# Tuning a nanobody against a Leuconostoc single-stranded DNA-binding protein

The target is a single-stranded DNA-binding protein from Leuconostoc litchii, possibly just one domain of it. The site covers several strands, their neighboring loops and a bit of helix.

Target sequence: MNISQEAVKRVNSVEPGTEFTVKDLFTGIEWYSFLNNQRLSADKVFLDLVESGQVPNVSALGKKIRNKHFYLKN

Starting nanobody (VHH): DVQLVESGGGLVQAGGSLRVSCAASGRTSDILRMGWFRQAPGKEREFVAAIFVLVGATYYADSVKGRFTISRDSAKNTVYLQMNSLKPEDTAVYYCAAREYTGGMTNARTVNYNYWGQGTQVTVSS

Here is the predicted structure of the unmutated complex.
């Protein structure tokens, strides 16, 4: 599974006004089935996509808590 | 460890305006959003408006869109609700709320806020 591409797809069903992390877009079973390097890569790639405007209706909220990237569905 | 204090409630005639304020103090650096809810006697607490403090995005209940404006003064850690064109059905206790991330997705419109103020009464007479 391409985790960052799947995250972009799943964000489409997130209701406007919802804050989230990349991990929140997956079930616990899915997330812990990924290799650690795949999770780290997906986090970096998803942030890049959001900051370059390639994820419609999503804003980055910045790093704030426990070094996690937070996002808002607009 | 976050305290919210509302002020500015009162009695106002229908068609009038009122601004309520919410001052946040304590450990406020982890707050992602702040919101206003209201509760009339015998009714459930309902969402009014929310603001995401880092990006300034705002959300409103349909019943107040175009009449109410939420805003924030970051220098004072204060959130405002400007209420215009007030109607008797806007009569309620208005509560300020704040959310810090505790895991999982939550929506600004739900009552999943960690901190709540004491409320301020707004009464709109006909």
């Amino acid at each position: 599974m391409n985790i960052s591409q799947e995250a972009v797809k799943r964000v489409n069903s997130v209701e406007p006004g919802t804050e989230f992390t990349v991990k929140d877009l997956f079930t616990g079973i899915e997330w812990y089935s990924f290799l650690n390097n795949q999770r780290l890569s997906a986090d970096k790639v998803f942030l890049d996509l959001v900051e370059s405007g390639q994820v419609p209706n999503v804003s980055a909220l910045g790093k704030k808590i426990r070094n996690k990237h937070f996002y808002l569905k607009n | 460890d976050v305290q919210l204090v509302e002020s500015g409630g009162g009695l106002v005639q229908a068609g009038g305006s009122l601004r309520v304020s919410c001052a946040a103090s304590g450990r406020t650096s982890d707050i992602l959003r702040m919101g206003w809810f209201r509760q009339a006697p015998g009714k459930e607490r309902e969402f009014v408006a929310a603001i995401f403090v880092l990006v300034g995005a705002t959300y409103y209940a349909d019943s107040v869109k175009g009449r109410f404006t939420i805003s924030r003064d970051s220098a004072k850690n204060t959130v405002y609700l400007q209420m215009n064109s007030l109607k008797p059905e806007d009569t309620a206790v208005y509560y300020c709320a704040a959310r810090e991330y505790t895991g999982g997705m939550t929506n600004a419109r739900t009552v999943n806020y960690n901190y709540w103020g004491q409320g301020t009464q707004v009464t709109v007479s006909s």

Numbering runs sequentially along each chain, with no antibody scheme. Structures and effects on binding are all computed, reflecting a prediction model's judgment of the interface, and none is measured.

At the start, the nanobody's CDR3 runs along target P16 to E19, partly through backbone hydrogen bonds, and its M105 rests against target V14, T18, F20, D24 and L25. Every swap is in the nanobody and is compared with the parent, the best design up to that point.

## Contacts across the CDR loops

The first trial is Y101W+G104N+N107H. Y101 packs against target T21 and F70 and hydrogen-bonds to D24, G104 grazes D24, and N107 lies against target G17 while bonding to T18 and the P16 backbone. Computed binding drops sharply, and the model cannot place the nanobody reliably. All three side chains grow, so crowding is plausible, but no single swap can be blamed.

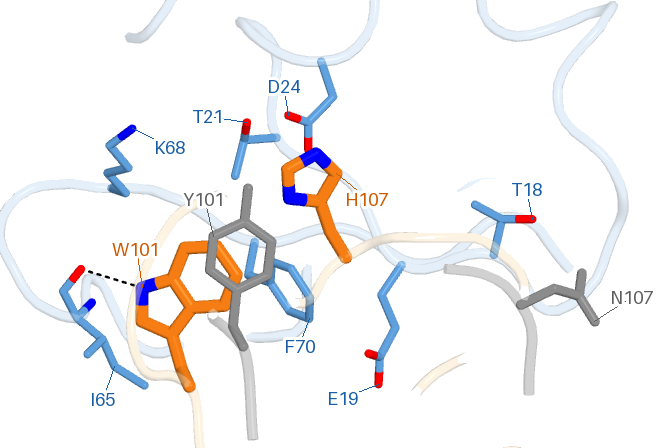
Y101W and N107H near target T18, T21, D24 and F70, with old side chains gray, new ones orange and target residues blue. Only one of the repeated predictions is pictured each time, with dashes for its possible hydrogen bonds; some don't hold up in repeat predictions, and the text doesn't count them.

Next is L32Y, at a CDR1 leucine that only brushes target E19, K64 and F70. The ranking hardly moves, so leucine stays. The tyrosine hydrogen-bonds to E19 and packs against it and F70, but nanobody R99 loses its salt bridge to target E19, and Y101 its bond to target D24. Gains and losses may simply cancel.

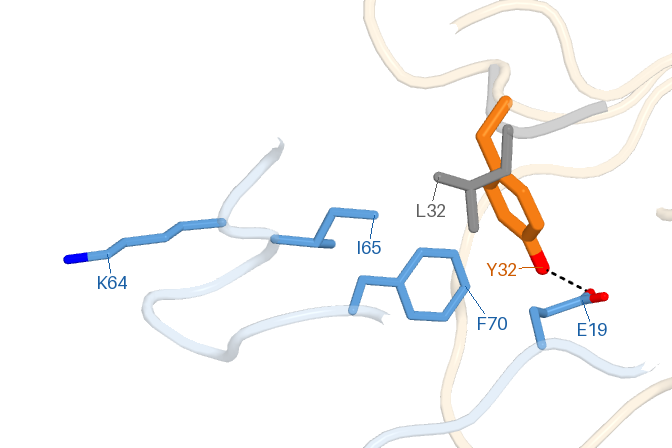
L32Y beside target E19, K64 and F70.

L32G+F52G+Y59R pairs the same position with two CDR2 aromatics. F52 packs on target G17, E19, L61 and L72, while Y59 touches target G17 and bonds to the K73 backbone. The result is a large predicted loss, with no dependable pose. Stripping out so much packing surface is a likely cause, though the swaps are not separated.

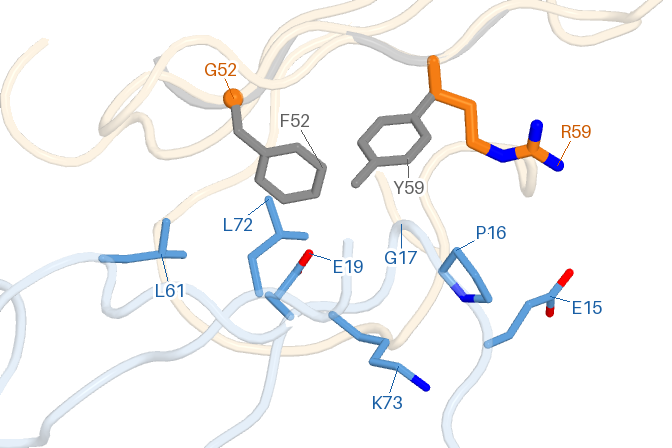
Y59R and F52G, overlaid on the earlier design's pose, near target G17, L61, L72 and K73.

## Around target G17 and E19

A108W replaces an alanine that pairs backbone to backbone with target G17. It is predicted to weaken binding. Tryptophan keeps the pairing and adds packing and a hydrogen bond at G17, but nanobody Y59 shifts from target G17 to L72, and R99 lets go of target E19. The big ring probably makes its contacts at its neighbors' expense.

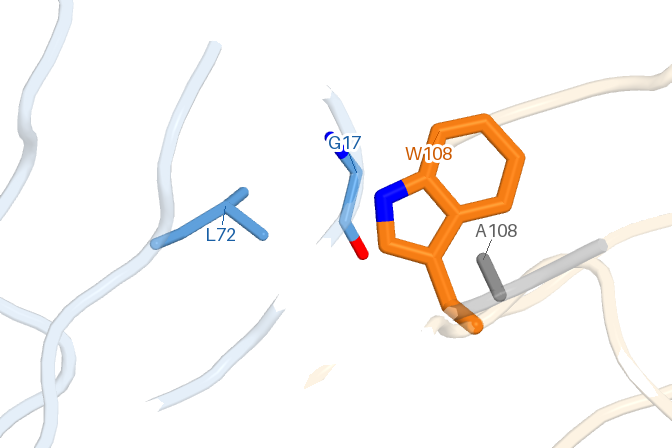
A108W with target G17 and L72.

R33Y changes a CDR1 arginine that forms a salt bridge with target E19. This variant ranks worse, and its placement is uncertain. Tyrosine cannot offer the carboxylate a positive charge, which suggests the charge pair helps anchor the nanobody.

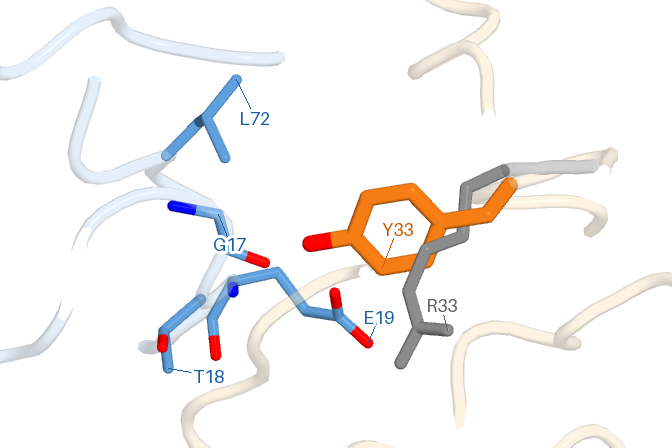
R33Y, overlaid on the earlier design's pose, near target G17, T18 and E19.

F52H alters only the phenylalanine lying against target G17, E19, L61 and L72. The calculation disfavors it and finds no convincing pose. A smaller, more polar ring is presumably a poorer partner for the two leucines.

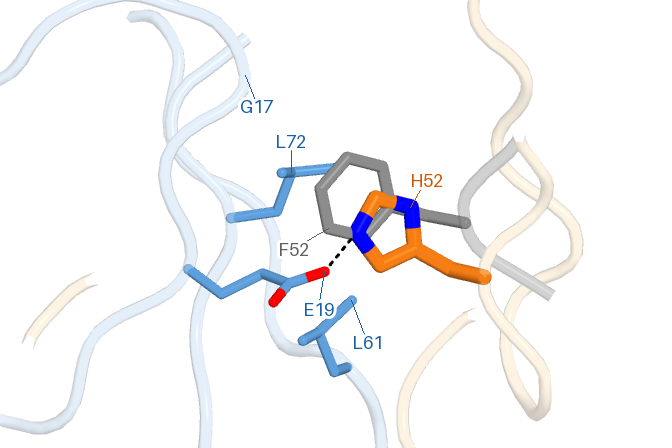
F52H among target G17, E19, L61 and L72.

## The flanks of CDR3

T110N changes a threonine with no consistent target contact. Computed binding goes up, and this becomes the parent. Asparagine makes no lasting contact either, so the interface does not explain the gain.

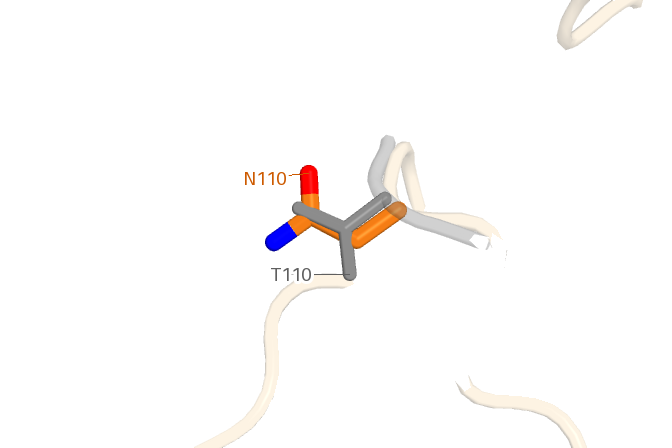
T110N, with no target residue close enough to draw.

T102S trims a methyl group from another threonine without a stable target contact. It brings a predicted gain and is carried forward. Serine just grazes target F70, but the neighboring Y101 now packs on target K63 and I65, while nanobody L32 comes off F70. Removing the branch may let the loop seat its tyrosine better.

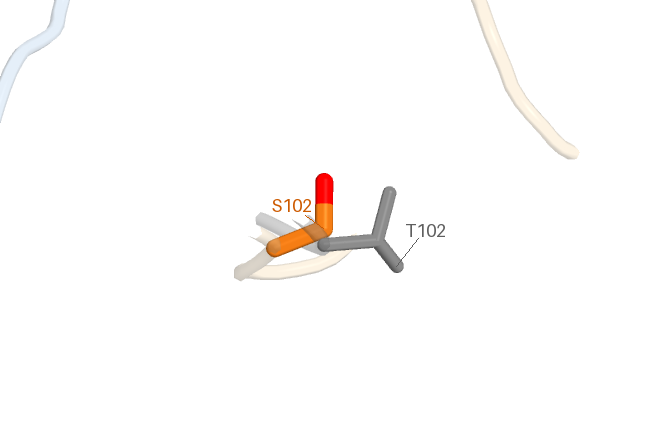
T102S, with no target residue near enough to show.

## Along the target's P16 to E19 stretch

L32S revisits the CDR1 leucine, which in this parent packs on target E19. The swap is predicted to strengthen binding and is kept. Serine hydrogen-bonds to E19, and nanobody Y59 regains its bond to the target K73 backbone. Meanwhile R99's salt bridge and a T106 hydrogen bond, both to target E19, disappear, as does M105's packing on target F20. Tyrosine also bonded to E19, in an earlier parent and without benefit, so the advantage may lie in supplying a hydroxyl with little bulk.

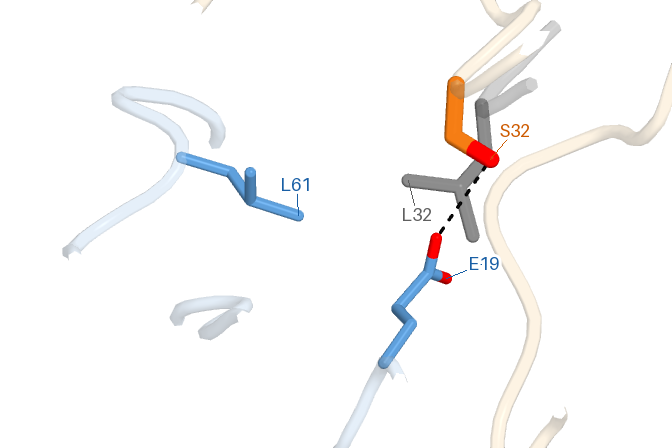
L32S beside target E19 and L61.

A108K puts lysine in place of the alanine paired with the target G17 backbone. It ranks far worse. The pairing survives and lysine bonds to the target P16 backbone, but nanobody R109 loses its own bond there and N107 stops packing on target G17. As with tryptophan, a larger side chain seems to unsettle existing contacts.

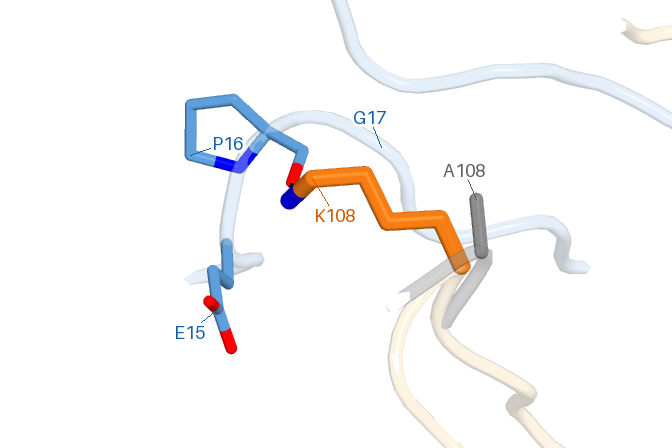
A108K near target E15, P16 and G17.

T106S shortens a residue whose backbone bonds to that of target E19. Computed binding is essentially unchanged, and the parent stands. Serine makes the same main-chain bond, so the methyl group appears dispensable.

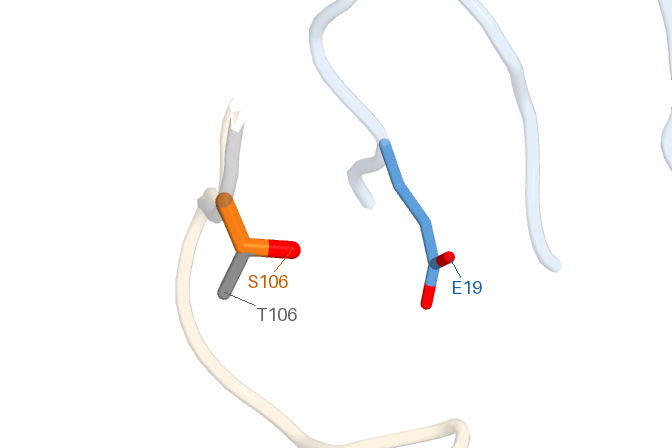
T106S next to target E19.

## The rim of the interface

V111L enlarges a CDR3 valine that has no persistent target contact. The calculation shows no real preference, and valine remains. Leucine does not engage the target either, which fits the flat result.

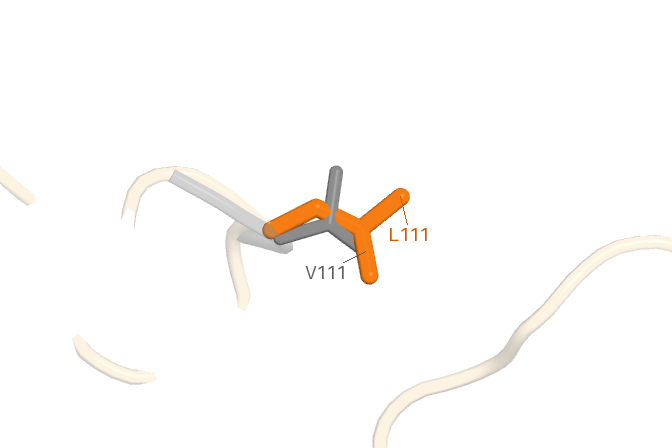
V111L, with no target residue within drawing range.

S29Q changes a CDR1 serine whose backbone hydrogen-bonds to target K63. It ranks level with the parent and is not adopted. Glutamine keeps that bond, which probably depends little on the side chain.

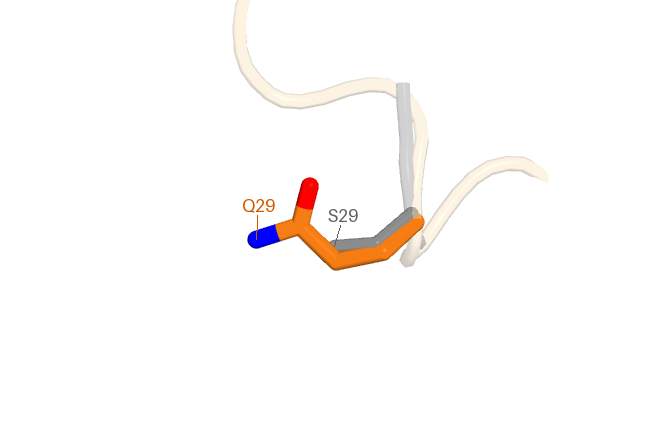
S29Q, with no target residue close enough to include.

L54S+G103D+T106S spans two loops. L54 lightly touches target L61, G62 and K63, G103 skims target D24 and K68, and T106 pairs with the target E19 backbone. The combination is favored by the calculation and becomes the parent. S54 hydrogen-bonds to the L61 backbone, D103 forms a salt bridge with K68, and S106 keeps the pairing. Since T106S alone was neutral, the gain likely comes from turning marginal contacts into polar ones at 54, 103 or both.

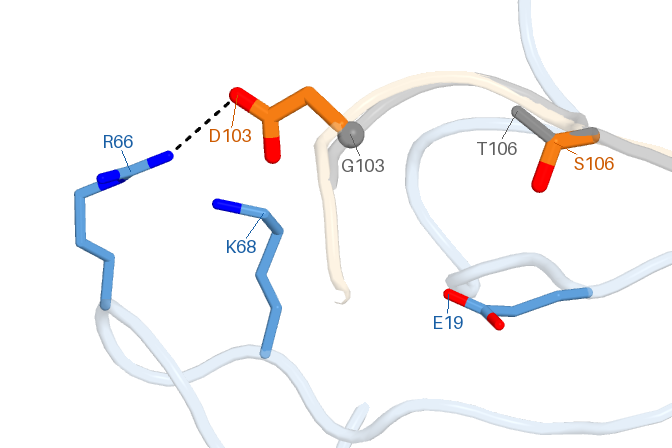
T106S and G103D with target E19, R66 and K68.

## CDR2 packing and the CDR3 backbone pairing

F52M replaces the phenylalanine, which now packs only on target L72. Computed binding goes down. Methionine reaches both L72 and E19, yet nanobody Y59 loses its packing on L72 and its bond to the target K73 backbone. Taken with the histidine result, this suggests a rigid, nonpolar ring suits the spot, perhaps partly by propping up Y59.

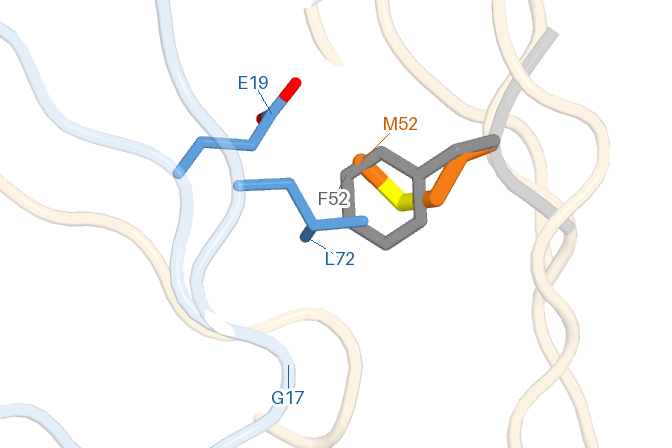
F52M near target G17, E19 and L72.

In S29A+S106R+N107F, S29 starts out barely reaching target K63, S106 pairs with the target E19 backbone, and N107 bonds to target T18 and the P16 backbone. The predicted loss is large. A29 and R106 keep the old contacts, but F107 gives up asparagine's hydrogen bonds and packs on target E15. Nanobody R109, Y59 and M105 also lose contacts with target P16, L72 and L25, respectively. N107F is a natural suspect, though the bulky arginine could contribute too.

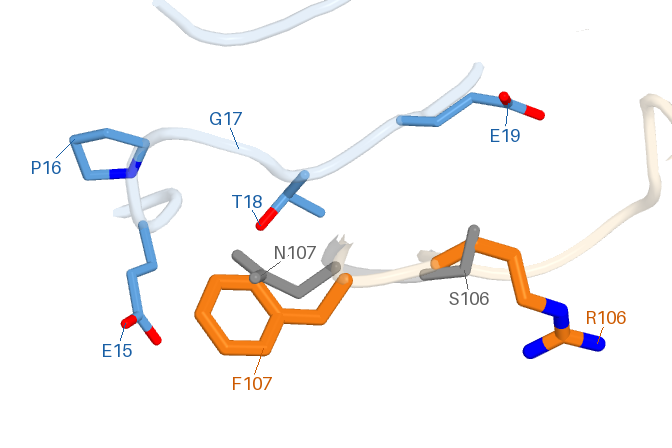
N107F and S106R along target E15 to E19.

## The resulting interface

The best design carries L32S+L54S+T102S+G103D+T106S+T110N. It ranks far better than the start, with a confidently predicted interface.

Final nanobody: DVQLVESGGGLVQAGGSLRVSCAASGRTSDISRMGWFRQAPGKEREFVAAIFVSVGATYYADSVKGRFTISRDSAKNTVYLQMNSLKPEDTAVYYCAAREYSDGMSNARNVNYNYWGQGTQVTVSS

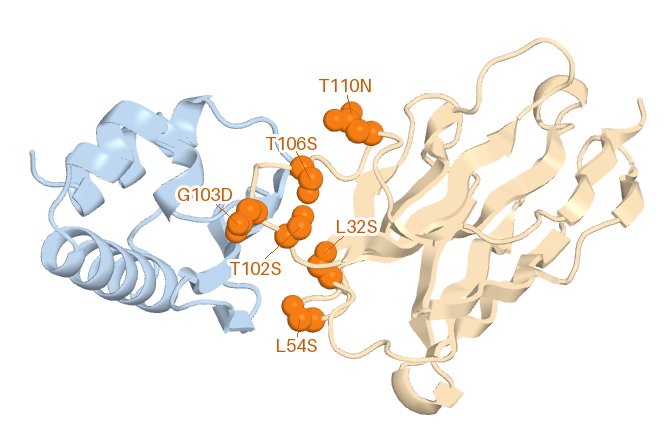
The whole final complex, with the target pale blue, the nanobody pale orange and side chains that differ from the start as orange spheres.

The predictions favor a CDR3 that lies close along target P16 to E19, with the backbones of nanobody positions 106 and 108 paired to target E19 and G17. That means serine or threonine at 106 and alanine at 108, with N107 and R109 bonding to the target P16 backbone. Target E19 appears to want a positive charge at nanobody position 33 and a small hydroxyl at 32, while its salt bridge with R99 seems expendable.

For packing, the favored design keeps F52 and Y59 on target L72, Y101 on target L61, K63, I65 and F70, and M105 against target V14, F20 and L25, although M105 is never varied. Serine at 102 and asparagine at 110 are each preferred, the latter for unclear reasons. At the rim, S54 facing the target L61 backbone and D103 facing target K68 are favored as part of one combined change.

The calculations argue against bulk at nanobody position 108, removing the charge at 33 and replacing the phenylalanine at 52. Replacing N107 also looks risky, though that evidence comes only from combined swaps.